# Nanobody designs against a PilT protein domain protein

The target was a PilT protein domain protein from Eubacteriales: MRNKPRVVIDTNIFVKSWFDGDEVCNEILSLVDNNKIKLLFSQETIGELFYIVKKFSVKNMSSKRPRLRLLFLLSEVFYEADSVNTIDTECPKLNDKYDEMFLKCALEGNADYLITDDFKSGLHSVEGFRVKIVSSEDFMKIYKKIKCPVKDL

Starting nanobody, numbered sequentially along its chain: DVQLVESGGGLVHPGGSLRLSCAASGRTSSIKSMGWFRQAPGKDREFVAAISWRIDSTYYADSVQGRFTISRDNDKNSVYLQMNSLKPEDTAVYYCAARLRLLLNLFRDNYDYWGRGTQVTVSS

This is the structural model for those sequences.
Amino acid sequence: MRNKPRVVIDTNIFVKSWFDGDEVCNEILSLVDNNKIKLLFSQETIGELFYIVKKFSVKNMSSKRPRLRLLFLLSEVFYEADSVNTIDTECPKLNDKYDEMFLKCALEGNADYLITDDFKSGLHSVEGFRVKIVSSEDFMKIYKKIKCPVKDL
Amino acid sequence: DVQLVESGGGLVHPGGSLRLSCAASGRTSSIKSMGWFRQAPGKDREFVAAISWRIDSTYYADSVQGRFTISRDNDKNSVYLQMNSLKPEDTAVYYCAARLRLLLNLFRDNYDYWGRGTQVTVSS
Repeated sequence: MRNKPRVVIDTNIFVKSWFDGDEVCNEILSLVDNNKIKLLFSQETIGELFYIVKKFSVKNMSSKRPRLRLLFLLSEVFYEADSVNTIDTECPKLNDKYDEMFLKCALEGNADYLITDDFKSGLHSVEGFRVKIVSSEDFMKIYKKIKCPVKDL
Repeated sequence: DVQLVESGGGLVHPGGSLRLSCAASGRTSSIKSMGWFRQAPGKDREFVAAISWRIDSTYYADSVQGRFTISRDNDKNSVYLQMNSLKPEDTAVYYCAARLRLLLNLFRDNYDYWGRGTQVTVSS
């Protein structure tokens, strides 16, 4: 992929960046912020992320106003991302319905990558589709090889 | 890089008004939101107000809600803070800040660039 890779990002990548300080996950989120990769989401995956953000904000913040601000800031991120309607999307049956929502988004949205550190099925690709299912570390290795270096944070 | 320059601070009596301005220059097309913070002597810096650069969405600290209004002029790459009904506890150095990395910094109230600050003093 030579231009701007289209990506679906597993919720756990966001969590690792925000709460664990994972450097690889930080780099991936920085690429989204710097418009170097294009984030895709579906009605299901956006809902998952909003739920997690709200849940963590209630646990870690005592006031309503800062929590509302977080949800609004997240909506601005999704304003710039591409939405994908997966209501009628078919995908291979997986043991984990959680994994299916990310895969459906990737297939319907013609993603180049589905980035996840916790994909239970073991699939790396789906016949007839361009998406590659990769870990956060493997994604960054691939990205750096196509000579689109991430600026330092 | 982004440079931020505040202006409009000064001395005012309680109940008065001031309008702060912050002009952004440099790589301004990357700005996602801008905000105002303040720091009184001996206190931690605190959030005052923020505005989205694209959709006019605004947020205020509880202590200033209804008295302060944040606004922007994208043609001038500027953000403003209209401060009405000023109280002695509003006395502080006011800092303009710009956020370029919304997603990475969502839970880390970290702004990427900061101005030098402008003094606001509310005294009788």

All structures and effects on binding described here came from a prediction model, not from laboratory measurement.

## CDR3 and position 59

Design 1 gave the starting nanobody lysine in place of Leu103, serine in place of Leu104 and tyrosine in place of Asp109, all in CDR3. Predicted binding was weaker. Neither version could be placed reliably on the target, so contacts offered no explanation, and the starting sequence remained the template.

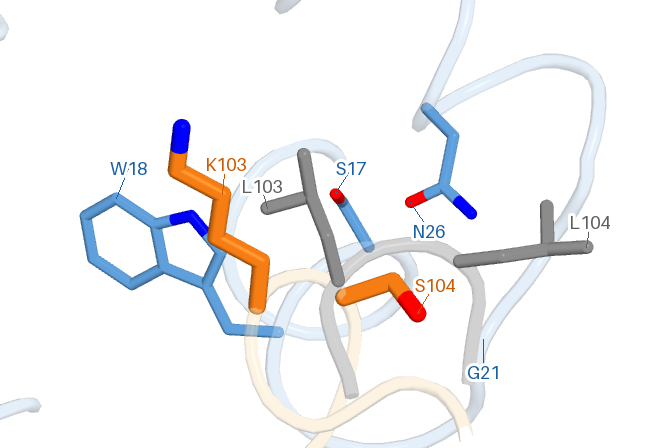
Lys103 and Ser104 (orange) are shown with the old side chains (gray) overlaid on the new pose, near target Ser17, Trp18 and Asn26 (blue). In every panel, a dashed line is a polar contact in that particular model; some don't hold up in repeat predictions, and the text doesn't count them.

With valine in place of Tyr59 in CDR2, design 2 was more likely to bind, by the model. A defined pose emerged, with Val59 against target Leu68, Arg69 and Phe72. A compact hydrophobic side chain may have suited this helical surface better than a long aromatic one. This became the template.

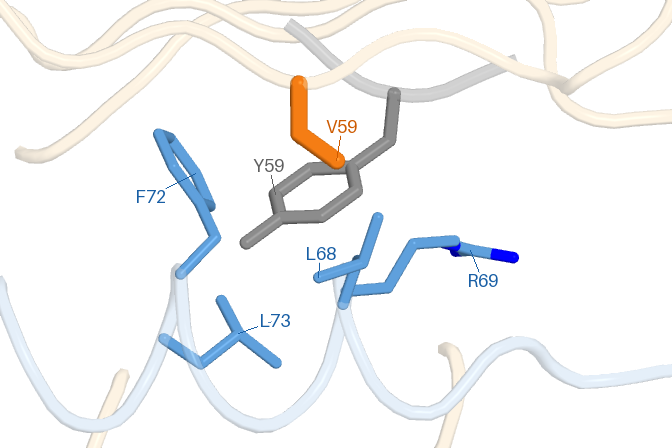
Valine in place of Tyr59 is shown beside target Leu68, Arg69, Phe72 and Leu73.

## Position 103

Design 3 had tyrosine in place of Leu103, and predicted affinity fell sharply. The leucine had nestled among target Phe14, Leu29, Val32 and Val77, while its backbone hydrogen-bonded to target Trp18 and Asp33. Tyrosine left the pose uncertain, perhaps because its rigid ring and polar hydroxyl fitted this hydrophobic pocket poorly.

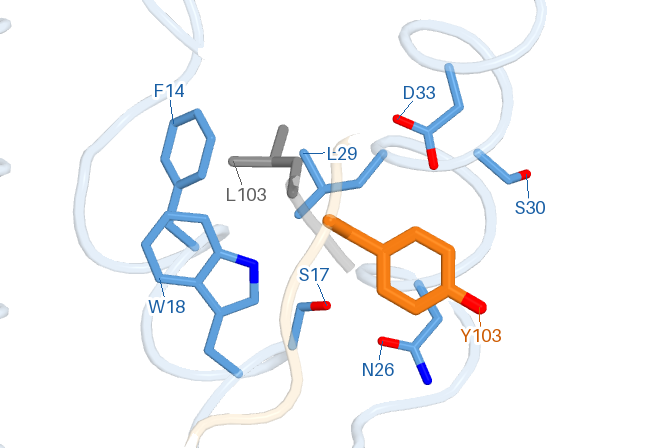
Tyrosine in place of Leu103 appears with target Phe14, Trp18, Leu29 and Asp33.

Design 4 combined tyrosine in place of Leu103 with isoleucine in place of Arg108. The modelled interaction got much weaker, again without a dependable pose. Arg108 had only grazed target Trp18, and since Tyr103 alone had already been damaging, the isoleucine's share was unclear.

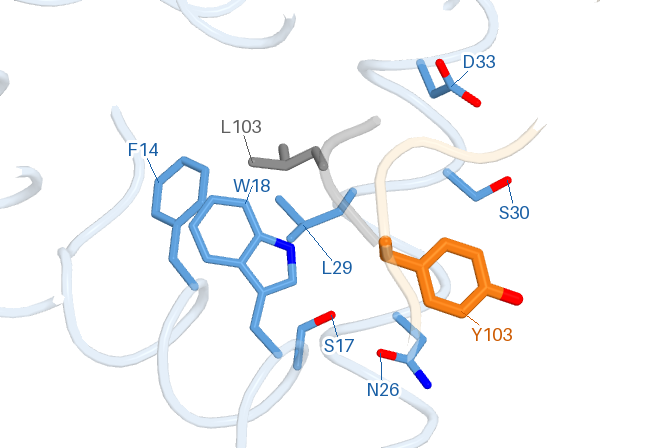
Tyrosine in place of Leu103 is drawn among target Phe14, Trp18, Asn26 and Leu29.

## CDR2 and the Phe72 helix

Alanine in place of Ser57 made design 5 less likely to bind, by the model. This CDR2 serine had rested against target Phe72, and without it the model could not settle on a pose. The missing hydroxyl may have supported the loop's shape, though the contacts did not show this.

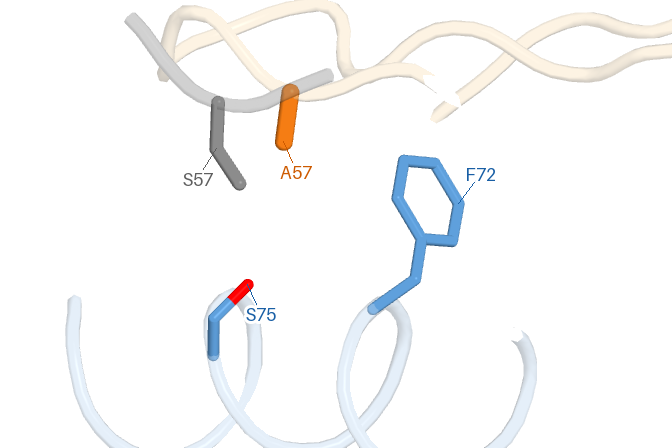
Alanine in place of Ser57 is shown near target Phe72 and Ser75.

Design 6 carried alanine in place of Thr58, tyrosine in place of Val59 and leucine in place of Arg108. Predicted affinity fell. Position 58 still skimmed target Phe72, and Tyr59 kept valine's partners while also reaching target Arg65. However, Leu108 had no consistent partner, and the binder's framework residue Phe47 lost its packing on target Arg69. The tyrosine's wider reach did not ensure a better design, and the template stayed unchanged.

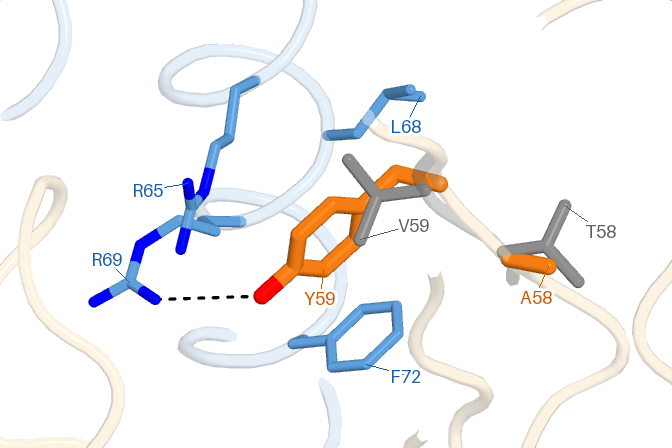
Tyrosine in place of Val59 and alanine in place of Thr58 are shown by target Arg65, Leu68, Arg69 and Phe72, with the old binder overlaid on the new pose.

## CDR3 beside Trp18

In design 7, serine in place of Thr58 and leucine in place of Phe107 made the modelled interaction stronger. Position 58 remained at the fringe of target Phe72. Leu107 kept the phenylalanine's contacts with target Trp18, Phe19 and Leu70, and exchanged target Val53, Ser57 and Met61 for Phe56. Elsewhere, binder Leu102 gained target Leu73, while binder Leu106 lost target Leu74. A flexible leucine may have settled more easily into this aromatic patch, but neither mutation was tested alone. Both entered the template.

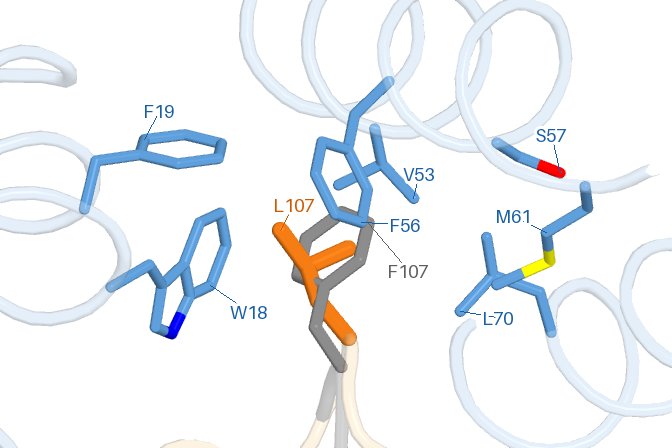
Leucine in place of Phe107 is shown with target Trp18, Phe19, Val53, Phe56 and Leu70.

Design 8 introduced valine in place of Ile51, valine in place of Arg99 and phenylalanine in place of Leu106. Predicted binding was far weaker, and the pose became unreliable. Ile51 had only brushed target Phe72, whereas Arg99 had leaned on target Leu73 and Leu106 on target Trp18 and Leu73. Shortening residue 99 or enlarging residue 106 could each have upset that packing.

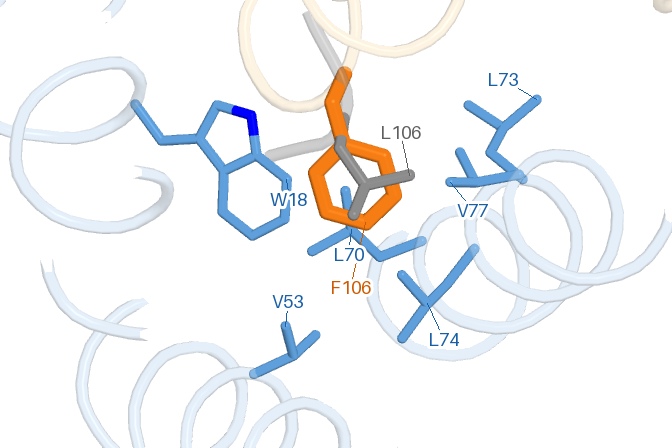
Phenylalanine in place of Leu106 appears among target Trp18, Leu70, Leu73 and Leu74.

## CDR1, CDR2 and the acidic edge

Design 9 had arginine in place of Lys32, glutamine in place of Ile51 and arginine in place of Trp53. Predicted affinity rose. In CDR1, Arg32 preserved the lysine's salt bridge with target Glu80 and its hydrogen bond to the backbone of target Asp33, and added packing against both. Gln51 stayed marginal to target Phe72, and Arg53 gave up the tryptophan's faint contact with target Glu76.

Binder Ile55 now packed against that glutamate, and binder Leu107 lost target Leu70 but gained a backbone hydrogen bond to target Arg65. Arginine's broad, positively charged tip plausibly suited the acidic edge, although the credit could not be divided among the mutations. All three joined the template.

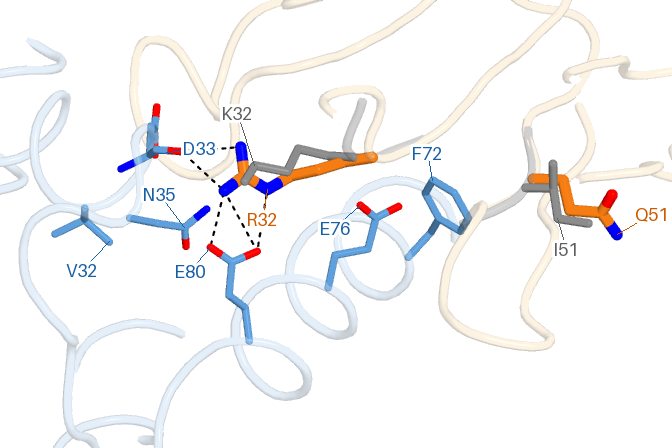
Arginine in place of Lys32 and glutamine in place of Ile51 are shown with target Asp33, Phe72, Glu76 and Glu80.

## Positions 103 and 108

Design 10 put tyrosine in place of Leu103 on this template, and was much less likely to bind, by the model. The leucine had still occupied the pocket lined by target Phe14, Leu29, Val32 and Val77. With tyrosine, the pose was once more uncertain.

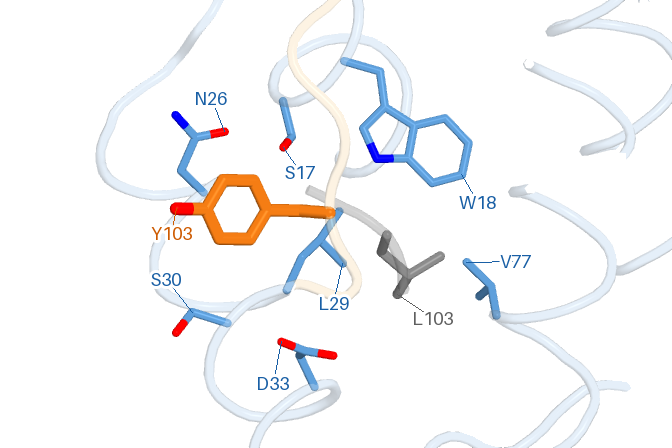
Tyrosine in place of Leu103 is shown beside target Trp18, Leu29, Asp33 and Val77.

Isoleucine in place of Arg108 was the only mutation in design 11. Predicted affinity fell steeply, and no trustworthy pose remained. Arg108 had hydrogen-bonded to target Arg65 through its backbone, which isoleucine could in principle also do. The effect may therefore have been indirect, through the loop's conformation.

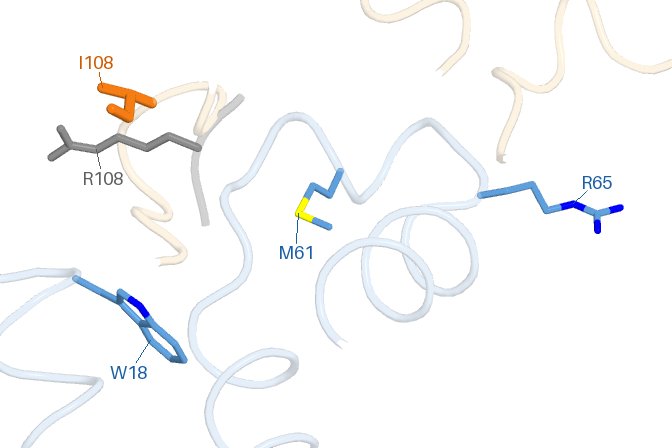
Isoleucine in place of Arg108 appears near target Trp18, Met61 and Arg65.

For design 12, with tyrosine in place of Leu103 and isoleucine in place of Arg108, predicted binding was far weaker. Neither the pocket packing nor the bond to target Arg65 could be established in the uncertain pose, so the mutations showed no sign of compensating for each other.

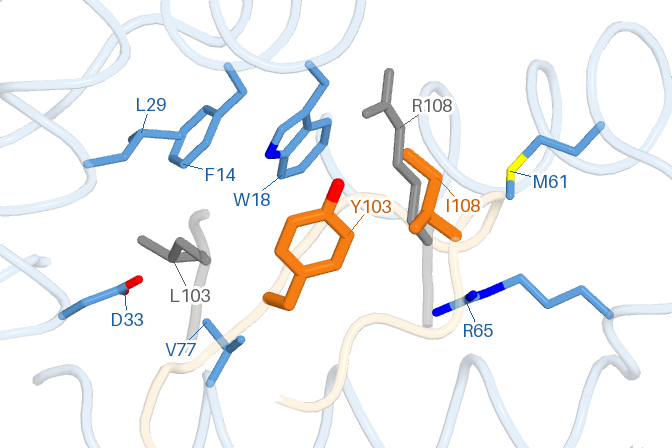
Tyrosine in place of Leu103 and isoleucine in place of Arg108 are overlaid on the template's pose, with target Phe14, Leu29, Met61 and Arg65.

## Along Leu73 to Tyr79

Design 13 brought leucine in place of Ile55, lysine in place of Arg101 and glutamine in place of Leu106. The modelled interaction got much weaker and lost its defined pose. Ile55 had lain against target Ser75, Glu76 and Tyr79, while Arg101 had hardly reached target Asp33. Leu106 had covered target Trp18, Leu73 and Leu74, so a polar amide there was a plausible, though unproven, cause.

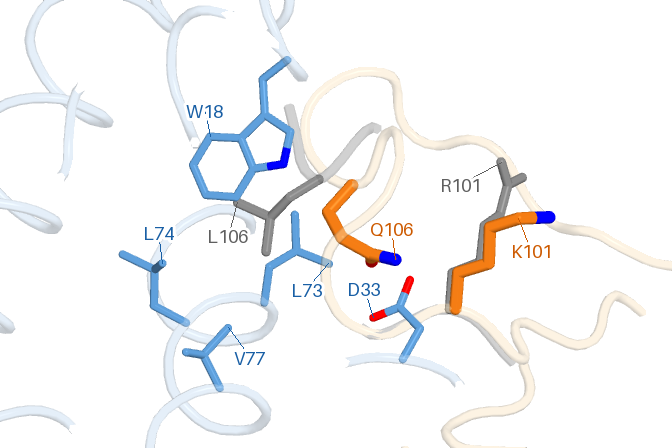
Glutamine in place of Leu106 and lysine in place of Arg101 are shown with target Trp18, Asp33, Leu73 and Leu74.

Lysine in place of Arg99 left design 14 far less likely to bind, by the model. The arginine had packed against target Leu73, and the lysine variant could not be positioned with confidence. Since the charge was preserved, arginine's shape or hydrogen-bonding capacity probably mattered.

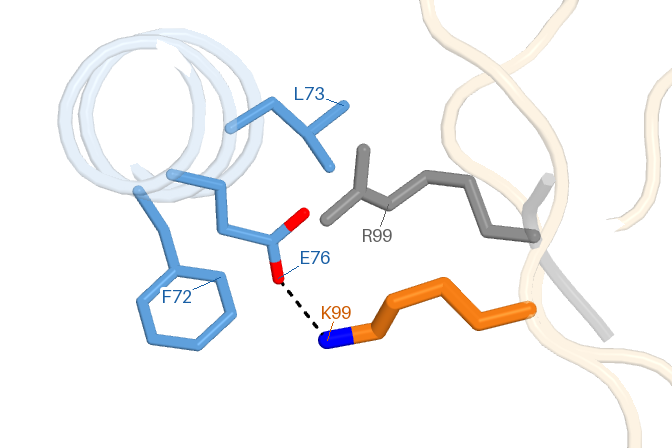
Lysine in place of Arg99 is drawn near target Phe72, Leu73 and Glu76.

Design 15 had methionine in place of Ile55 and tyrosine in place of Arg108. Predicted affinity fell greatly, although a pose survived. Met55 kept the isoleucine's partners, but Tyr108 lost the bond to target Arg65. The backbone hydrogen bond to target Trp18 moved from binder Leu103 to Leu104, which lost target Asn26. Binder Leu106 gained target Leu70, and binder Arg32 stopped packing on target Asp33. These shifts suggested a reseated CDR3, though neither mutation was isolated.

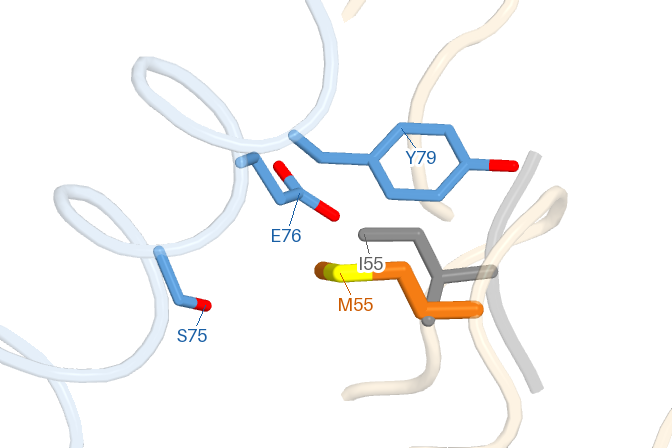
Methionine in place of Ile55 is shown beside target Ser75, Glu76 and Tyr79.

## Positions 50, 51 and 103

With valine in place of Ala50, glutamate in place of Gln51 and valine in place of Leu103, design 16 had much weaker predicted binding. Ala50 had sat against target Phe72, with Gln51 at its margin, and no reliable pose remained. Added bulk at 50, new charge at 51 or an underfilled pocket at 103 could each have contributed.

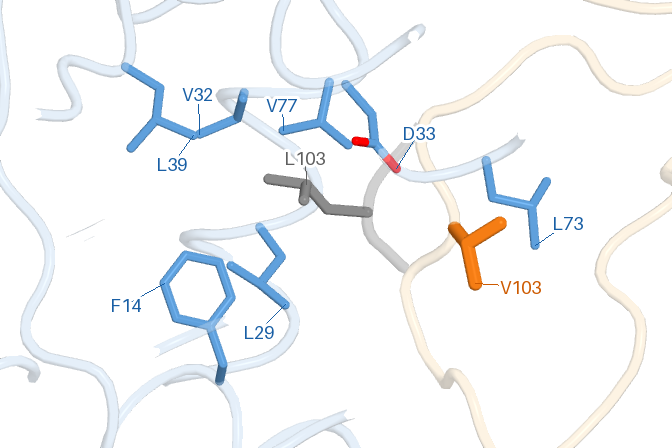
Valine in place of Leu103 is overlaid on the template's pose, among target Phe14, Leu29, Val32 and Val77.

Design 17 carried only threonine in place of Leu103. The modelled interaction got far weaker, and the pose was again undefined. Threonine, shorter and more polar, probably could not fill the hydrophobic pocket as leucine had.

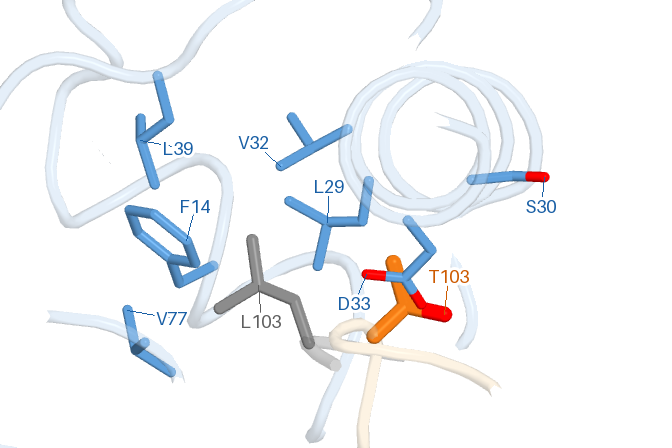
Threonine in place of Leu103 is overlaid on the template's pose, with target Phe14, Leu29, Val32 and Val77.

## What the predictions favored

Design 9 was the best overall, with far stronger predicted binding than the start and a moderately confident interface. It carried the mutations to Arg32, Gln51, Arg53, Ser58, Val59 and Leu107.

Its sequence: DVQLVESGGGLVHPGGSLRLSCAASGRTSSIRSMGWFRQAPGKDREFVAAQSRRIDSSVYADSVQGRFTISRDNDKNSVYLQMNSLKPEDTAVYYCAARLRLLLNLLRDNYDYWGRGTQVTVSS

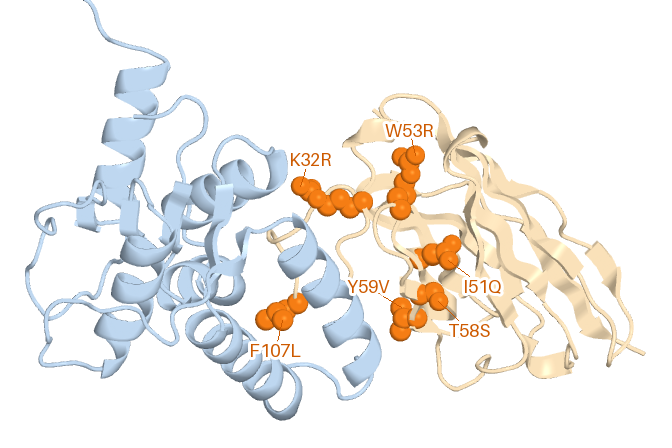
The final complex shows the target in pale blue, the binder in pale orange and the side chains changed from the start as orange spheres.

The predictions favored a leucine-rich CDR3 on the target's hydrophobic helices. Binder Leu103 filled the pocket at target Phe14, Leu29, Val32 and Val77, with Leu106 and Leu107 beside target Trp18. The backbone of binder residues 102 to 104 hydrogen-bonded to target Asp33.

Around target Phe72, the model preferred small binder side chains, notably Ser57 and Val59. Complementary charges bordered this core: binder Arg32 and Arg54 paired with target Glu80, and binder Asp109 with target Arg69.

The clearest changes to avoid were tyrosine or threonine at binder position 103, lysine at 99, isoleucine at 108 and alanine at 57, each of which weakened predicted binding on its own. Aromatic or polar replacements for binder Leu106 also fared badly, but were tested only alongside other mutations.